Student: This site on a DUF4019 domain-containing protein from Pseudoxanthomonas combines exposed strand backbone, greasy side chains and several arginines. How can one minibinder satisfy hydrogen bonds, hydrophobic surface and charge together?

The target is: MAEVAAQAAARIGLEDVDVPRLGMAAMRFINAIEQGQHEILWSAASATMRDGMPKDSFLGQLEQRHRELGRGTARRWVAVRVDQPAQRTRWQIGTYAVLEFSVKFGSIGLPHREVVTLRREEEGVWRLAGYAVKVA

The starting binder is: QEKTTRLFEFRFENGKVTYDASKNSKKMVKLFEKFIKHLKKGKVDIENIESLEKFKEEIKKDKEIPEEEKEFFENFLEFLLEMRRRRRRR

The two are predicted to dock like this:
């Protein structure tokens, strides 16, 4: 138990976690979604995301969500957390950063919670591993 | 093995900052605490682009702030600004 936890901490290099850089990475993906830059999104997606679904399904889901919601306004960052799935789950083993935003969508400005999940890849690069929006 | 291990959480909501971090994240927590102190001292309105841009310039000119801290503060201010900026489609 202790050895596994120590290896997990050493593996991610926690001293390298840079909250503003994680935030900017999340905003780049959000901006790309809202600007319809779907090919860039796919090329920047983590291997976990690419292995988990076909390209057309991935892009189609993002396009449909953007069409339904439009551009977010009054976006505020509310949280970042760094997690490591401990055992076999739906998530592959790895280090994940989860950023949460409070944001409004639609003509009436309905509040939502927007969640961007990033996975740490080689050389410390954070790539898109998940995106979800739900009414707050 | 158990459930997901939370190595670091930082929450900034309802006018409060809360965090739960391992010892390996202490440097980041200290930098953020210093950032918050600077924001309060400068009476920065984090919801206002003009206030954020003004404060970013003040940080660049401040010779008392160590360069490493200055880089972190400027990066964080750019993140806050990015959430406020509108982007045009092409």
């Amino acid at each position: 138990m202790a050895e596994v936890a120590a290896q997990a901490a050493a593996r991610i290099g926690l001293e390298d976690v840079d909250v503003p850089r994680l935030g900017m990475a999340a905003m780049r993906f959000i901006n790309a979604i809202e600007q319809g830059q779907h090919e860039i999104l796919w090329s920047a997606a983590s291997a976990t995301m690419r292995d988990g679904m076909p390209k057309d399904s991935f892009l189609g889901q993002l396009e449909q969500r953007h069409r339904e919601l439009g551009r977010g306004t009054a976006r505020r960052w509310v949280a970042v957390r760094v997690d490591q799935p401990a055992q076999r789950t739906r998530w592959q083993i790895g280090t994940y950063a989860v950023l949460e935003f409070s944001v409004k969508f639609g003509s009436i400005g309905l509040p939502h919670r927007e969640v961007v999940t990033l996975r740490r890849e080689e050389e410390g690069v954070w790539r898109l591993a998940g995106y979800a929006v739900k009414v707050a | 093995q158990e459930k997901t291990t939370r190595l670091f959480e930082f929450r900034f909501e309802n006018g409060k900052v809360t965090y739960d971090a391992s010892k390996n994240s202490k440097k980041m927590v200290k930098l953020f605490e210093k950032f918050i102190k600077h924001l309060k001292k400068g009476k920065v309105d984090i919801e206002n682009i003009e206030s954020l841009e003004k404060f970013k310039e003040e940080i660049k000119k401040d010779k008392e702030i160590p360069e490493e801290e200055k880089e972190f503060f400027e990066n964080f201010l750019e993140f806050l600004l990015e959430m406020r900026r509108r982007r045009r489609r092409r």

Tutor: The binder pairs its first strand with the target's Val78 to Gln84 stretch and lays its third helix across Met24, Met27 and Trp77. All structures and binding effects here are a model's presumably reasonable guesses, not measurements. Mutations are always in the binder, and the partners they touch are in the target.

Student: What about p.Leu7His + p.Glu9Ile? Leu7 packs against Ile12, Val82 and Gln84 and pairs with Val82's backbone, while Glu9 rests on Arg81.

Tutor: This mutant is predicted to destabilize the complex greatly, leaving no reliable pose. A polar histidine may suit that greasy patch poorly, but either mutation could be responsible.

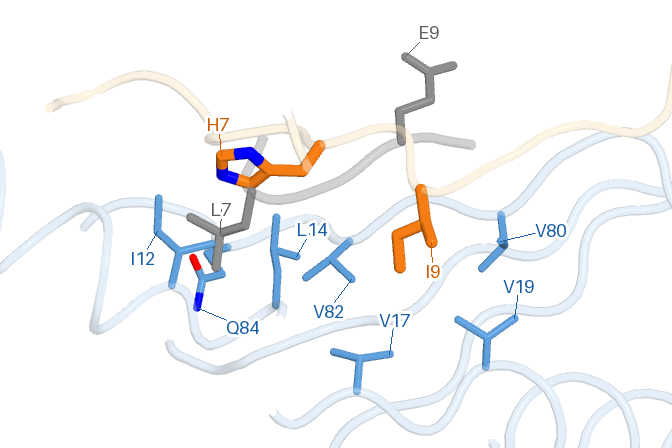
The site of p.Leu7His + p.Glu9Ile near target Ile12, Val82 and Gln84, with old side chains gray, new ones orange and target residues blue. Throughout, dashed lines are the polar contacts of just the one model drawn; only those that persist from model to model count as bonds in the text.

Student: And p.Arg6Asn + p.Glu9Gln? Arg6 forms a salt bridge with Asp83, and both residues touch Arg81.

Tutor: Severe destabilization is predicted, again without a trustworthy pose. Neutral amides cannot form salt bridges, so lost charge pairing is a plausible cause.

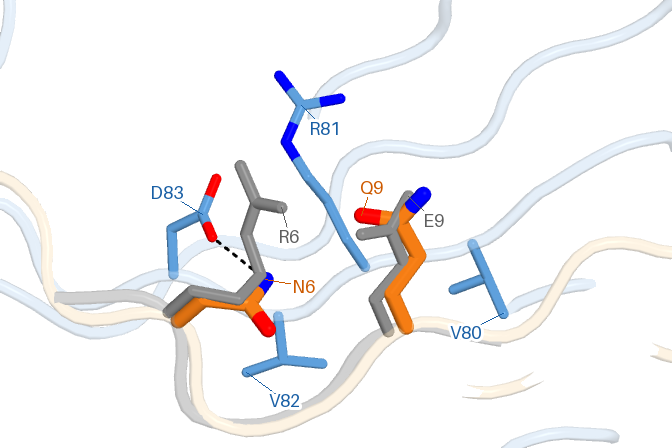
p.Arg6Asn + p.Glu9Gln beside target Arg81 and Asp83.

Student: How does p.Glu9Tyr + p.Arg87Glu fare? Glu9 lies on Arg81. Arg87, on the helix, touches Asn31 and Gln35 and makes a backbone hydrogen bond to Arg71.

Tutor: The pair is predicted to stabilize the complex and becomes the baseline. Tyr9 still lies on Arg81, so an acid is not essential there. Glu87 hydrogen-bonds to the Ala74 and Arg75 backbone and forms a salt bridge with Arg76. Negative charge probably suits this arginine-rich stretch, though the credit cannot be divided.

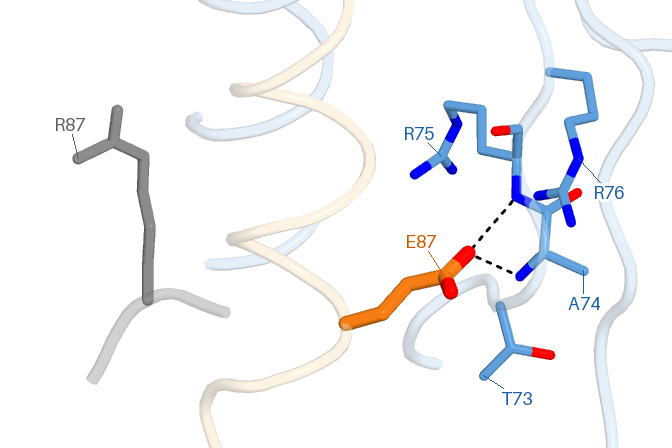
p.Arg87Glu with target Thr73, Ala74, Arg75 and Arg76.

Student: What of p.Glu2Thr + p.Phe12Tyr? Glu2 has no lasting partner, and Phe12 now only pairs with Val78's backbone.

Tutor: They are predicted to stabilize the complex, and both join the baseline. Tyr12 keeps the pairing and recovers a Trp77 contact that Phe12 had at the start, while Thr2 just grazes Ala86. Aromatic packing may explain the gain, but neither mutation appears alone.

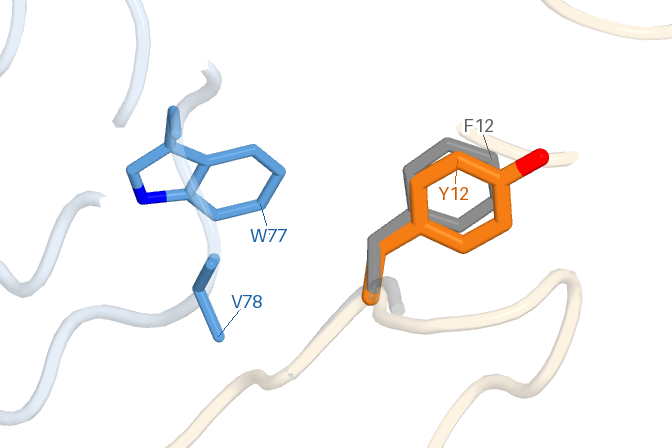
p.Phe12Tyr beside target Trp77 and Val78.

Student: Would p.Leu7His + p.Glu47Gln help? Leu7 sits against Val82 and Gln84, and Glu47 forms a salt bridge with Arg76.

Tutor: The prediction is a less stable complex, with a shifted pose. His7 turns to Arg81 and Asp83 and loses the Val82 pairing, while Gln47 lets go of Arg76. Disturbed strand alignment and the missing bridge may both contribute.

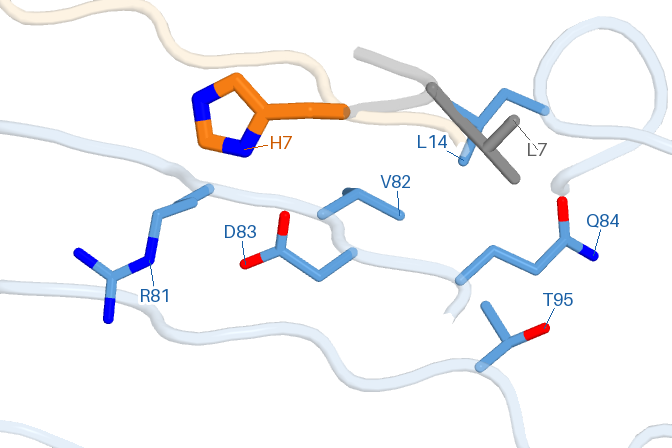
p.Leu7His among target Arg81, Val82, Asp83 and Gln84.

Student: Consider p.Thr5Leu + p.Glu82His. Thr5 pairs with Gln84's backbone. Glu82 packs against Met24 and Met27 and hydrogen-bonds to Asn31. What follows?

Tutor: A large predicted loss of stability. Leu5 preserves the pairing, but His82 retains only Met24, which points tentatively to the helix mutation.

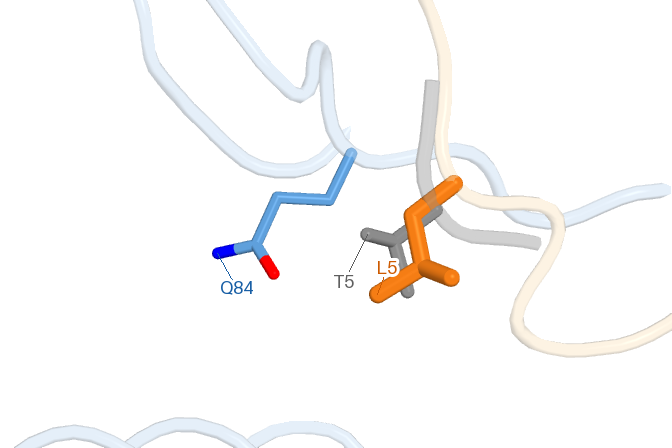
p.Thr5Leu beside target Gln84.

Student: And p.Glu13Pro + p.Phe79Ala? Glu13 touches Val78 and forms a salt bridge with Arg113. Phe79 nestles among Pro20, Gly23, Met24, Met27, Trp77 and Phe101.

Tutor: Together they are predicted to destabilize the complex severely, and no dependable pose emerges. Alanine probably leaves the hydrophobic pocket underfilled, while proline removes the charge and may distort the strand.

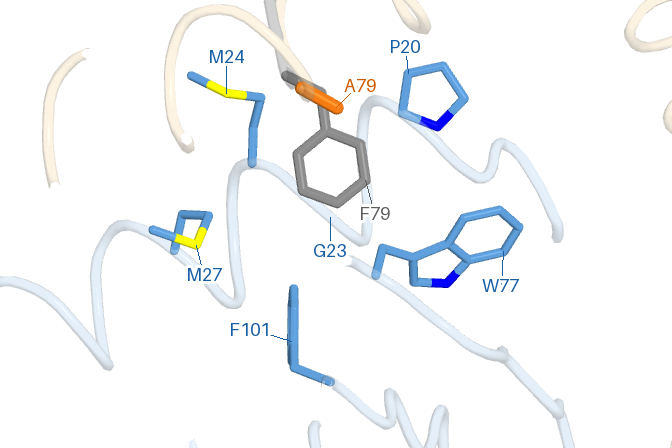
p.Phe79Ala with target Pro20, Gly23, Met24, Met27, Trp77 and Phe101.

Student: What happens with p.Leu7Tyr + p.Glu82Trp? Leu7 meets Val82 and Gln84, and Glu82 meets the methionines and Asn31.

Tutor: Predicted stability falls sharply. Tyr7 touches Asp83 but loses the Val82 pairing, as histidine did. Trp82 keeps both methionines without bonding to Asn31. Extra bulk seems a poor exchange for those hydrogen bonds.

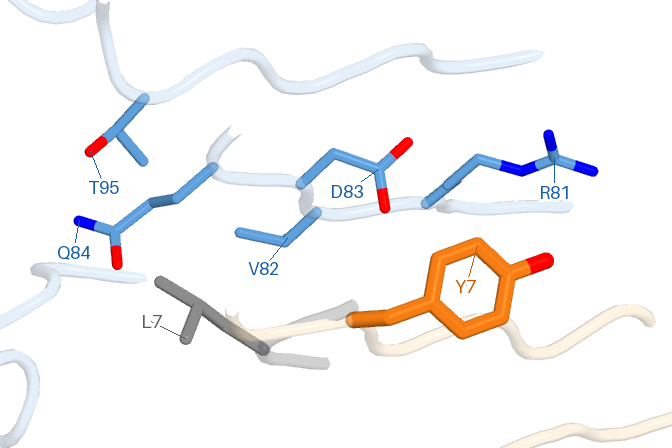
p.Leu7Tyr near target Val82, Asp83 and Gln84.

Student: How about p.Arg6Glu + p.Lys27Arg? Arg6 lies between the like-charged Arg81 and its salt-bridge partner Asp83. Lys27 has no regular contact.

Tutor: This mutant is predicted to destabilize the complex. Glu6 still touches Arg81 but now puts negative charge beside Asp83, and Arg27 finds no partner. As with asparagine at position 6, losing the Asp83 bridge is a likely cost.

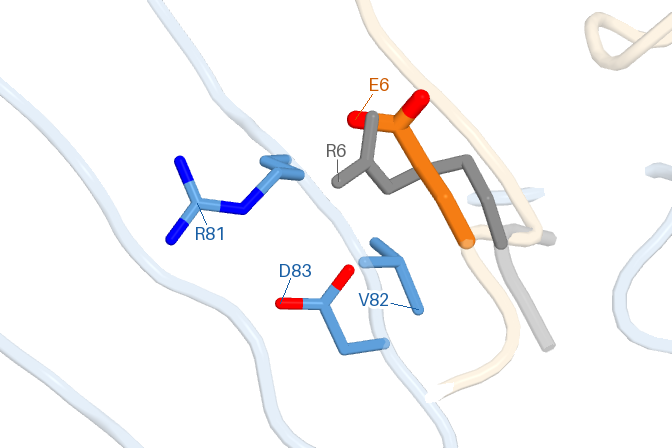
p.Arg6Glu beside target Arg81 and Asp83.

Student: What about p.Asn48Ser + p.Met83Glu? Asn48 makes no stable contact, whereas Met83 packs against Met27, Arg75, Arg76, Trp77 and Phe101.

Tutor: The complex is predicted to be much less stable. Ser48 stays unengaged, and Glu83 merely brushes Arg75. Despite the nearby arginines, this position appears to need a hydrophobic side chain, since burying a carboxylate is costly.

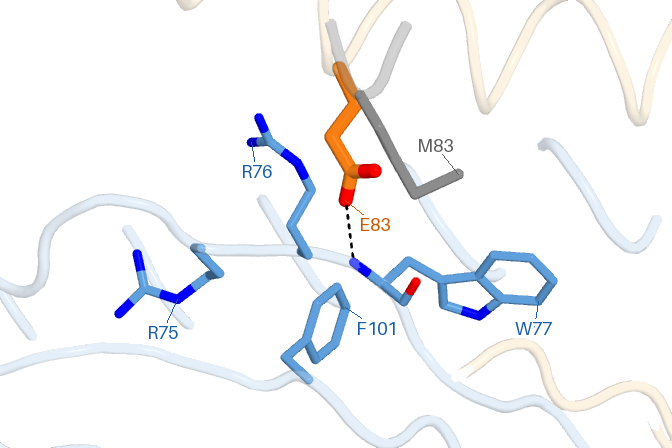
p.Met83Glu with target Arg75, Arg76, Trp77 and Phe101.

Student: And p.Glu13Tyr + p.Arg89Asp? Glu13 engages Val78 and Arg113, while Arg89 has no settled partner.

Tutor: Strong destabilization is predicted. Tyr13 hardly reaches Val78, and Asp89 gains nothing. The Arg113 bridge disappears, along with the one from binder Arg11 to target Glu100, which may account for the drop.

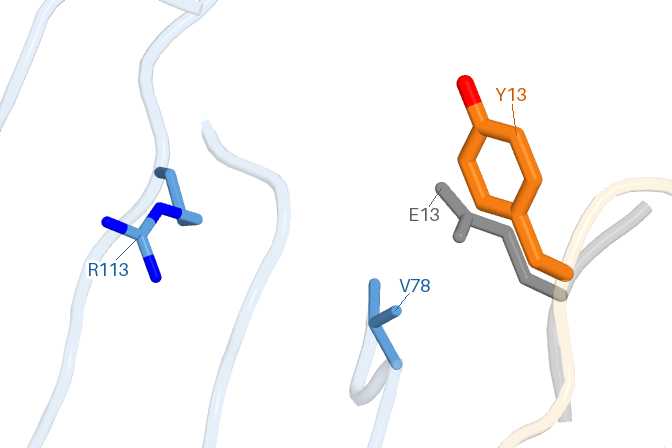
p.Glu13Tyr near target Val78 and Arg113.

Student: What does p.Met28Lys + p.Phe79Val do? Met28 rests on Val19, and Phe79 fills the pocket beside Trp77.

Tutor: Predicted stability is essentially unchanged, so the baseline stays. Val79 keeps Pro20, Gly23, Met24 and Trp77 but gives up Met27 and Phe101. Lys28 still touches Val19 and adds a hydrogen bond to Val17's backbone. Valine may be large enough where alanine perhaps is not, or lysine may compensate.

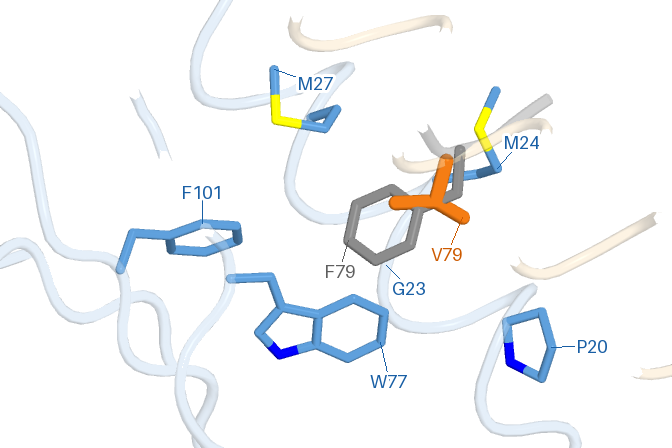
p.Phe79Val with target Pro20, Gly23, Met24, Met27, Trp77 and Phe101.

Student: Take p.Tyr12Trp + p.Glu82Ser. Tyr12 packs against Trp77 and pairs with Val78, while Glu82 holds Met24, Met27 and Asn31. How does that go?

Tutor: It is predicted to destabilize the complex greatly. Trp12 actually touches more, from Trp77 through Val80, but Ser82 loses all its partners. Histidine, tryptophan and serine at position 82 all forfeit the Asn31 bond, suggesting that it matters, although Trp12 may share the blame.

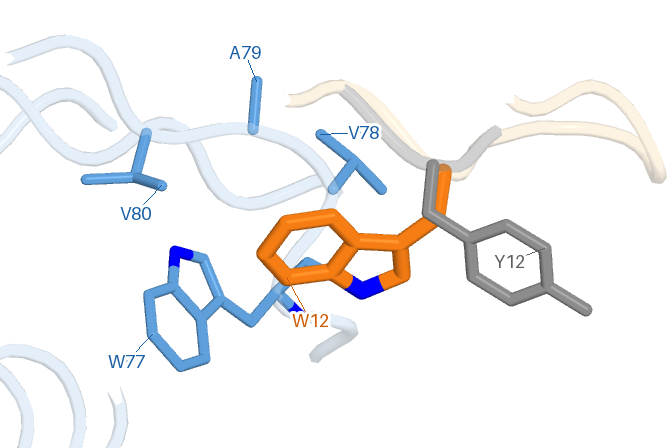
p.Tyr12Trp alongside target Trp77, Val78, Ala79 and Val80.

Student: And p.Phe10Tyr + p.Glu13Ser? Phe10 touches Trp77 and pairs with Val80. Glu13 has Val78 and Arg113.

Tutor: The model predicts a far less stable complex. Tyr10 keeps the same partners, whereas Ser13 keeps none. That fits a need for glutamate at position 13, though a cost from the added hydroxyl at position 10 remains possible.

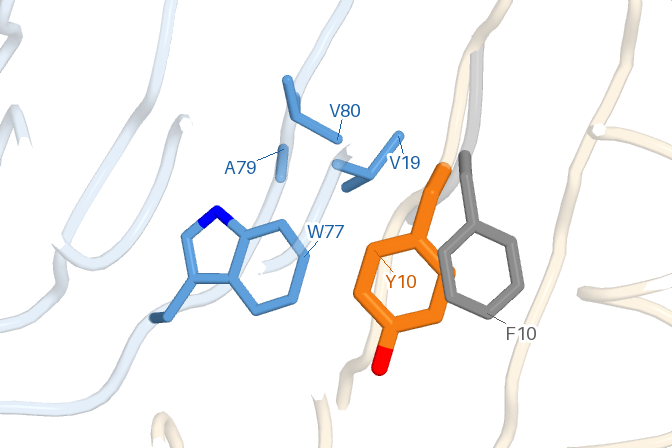
p.Phe10Tyr near target Val19, Trp77 and Val80.

Student: What of p.Tyr12Leu + p.Glu68Gln? Tyr12 meets Trp77 and Val78, and Glu68 has no persistent contact.

Tutor: These are predicted to destabilize the complex. Leu12 maintains the backbone pairing but loses Trp77, and Gln68 remains unengaged. A broad ring probably reaches that tryptophan more easily.

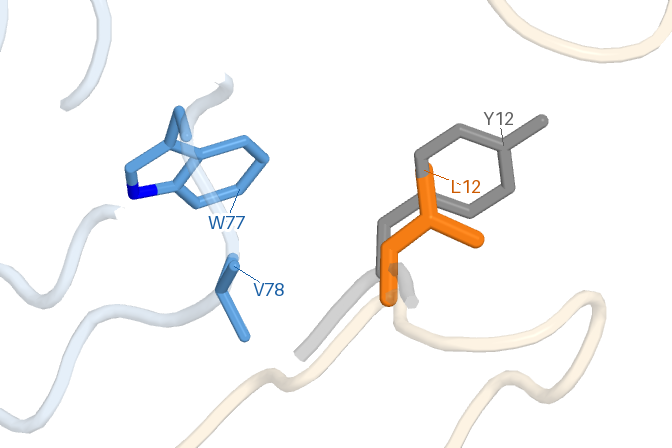
p.Tyr12Leu beside target Trp77 and Val78.

Student: How about p.Thr5Asp + p.Arg11Ile? Thr5 pairs with Gln84. Arg11 lies over Val78 and Ala79, near Arg113, and forms a salt bridge with Glu100.

Tutor: Predicted stability drops steeply. Asp5 trades the strand pairing for a salt bridge with the target's own Arg11. Binder Ile11 scarcely touches Val78 and cannot pair with Glu100. Both ends of the strand presumably loosen.

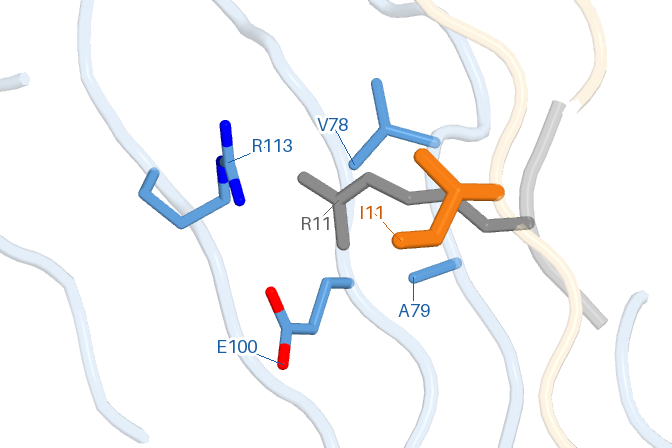
p.Arg11Ile with target Val78, Ala79, Glu100 and Arg113.

Student: Which design comes out best?

Tutor: The one carrying p.Glu2Thr + p.Glu9Tyr + p.Phe12Tyr + p.Arg87Glu. Its complex is predicted to be far more stable than the starting one, with a confidently modelled interface.

Its sequence is: QTKTTRLFYFRYENGKVTYDASKNSKKMVKLFEKFIKHLKKGKVDIENIESLEKFKEEIKKDKEIPEEEKEFFENFLEFLLEMRRRERRR

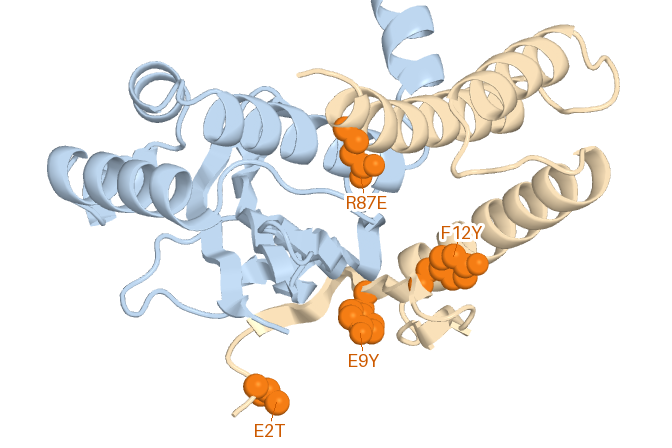
The final complex, with the target pale blue, the binder pale orange and side chains that differ from the start as orange spheres.

Student: So what does this target want from a binder?

Tutor: Paired mutations leave individual roles uncertain, but the predictions favor an intact binder strand paired with target Val78, Val80, Val82 and Gln84. Along it they favor leucine at position 7, aromatic rings at 8, 9, 10 and 12, and matched charges: binder Arg6, Arg11 and Glu13 opposite target Asp83, Glu100 and Arg113.

On the binder helix, they favor hydrophobic residues at 79 and 83 against target Trp77 and its neighbors, with valine apparently tolerated at 79 alongside Lys28. Binder Glu82 should reach target Asn31, and Glu87 the target's Ala74 and Arg75 backbone, while the binder's loop residue Glu47 meets target Arg76. They disfavor histidine or tyrosine at 7, an acid at 83, and giving up those salt bridges or the Asn31 hydrogen bond, even for a larger side chain.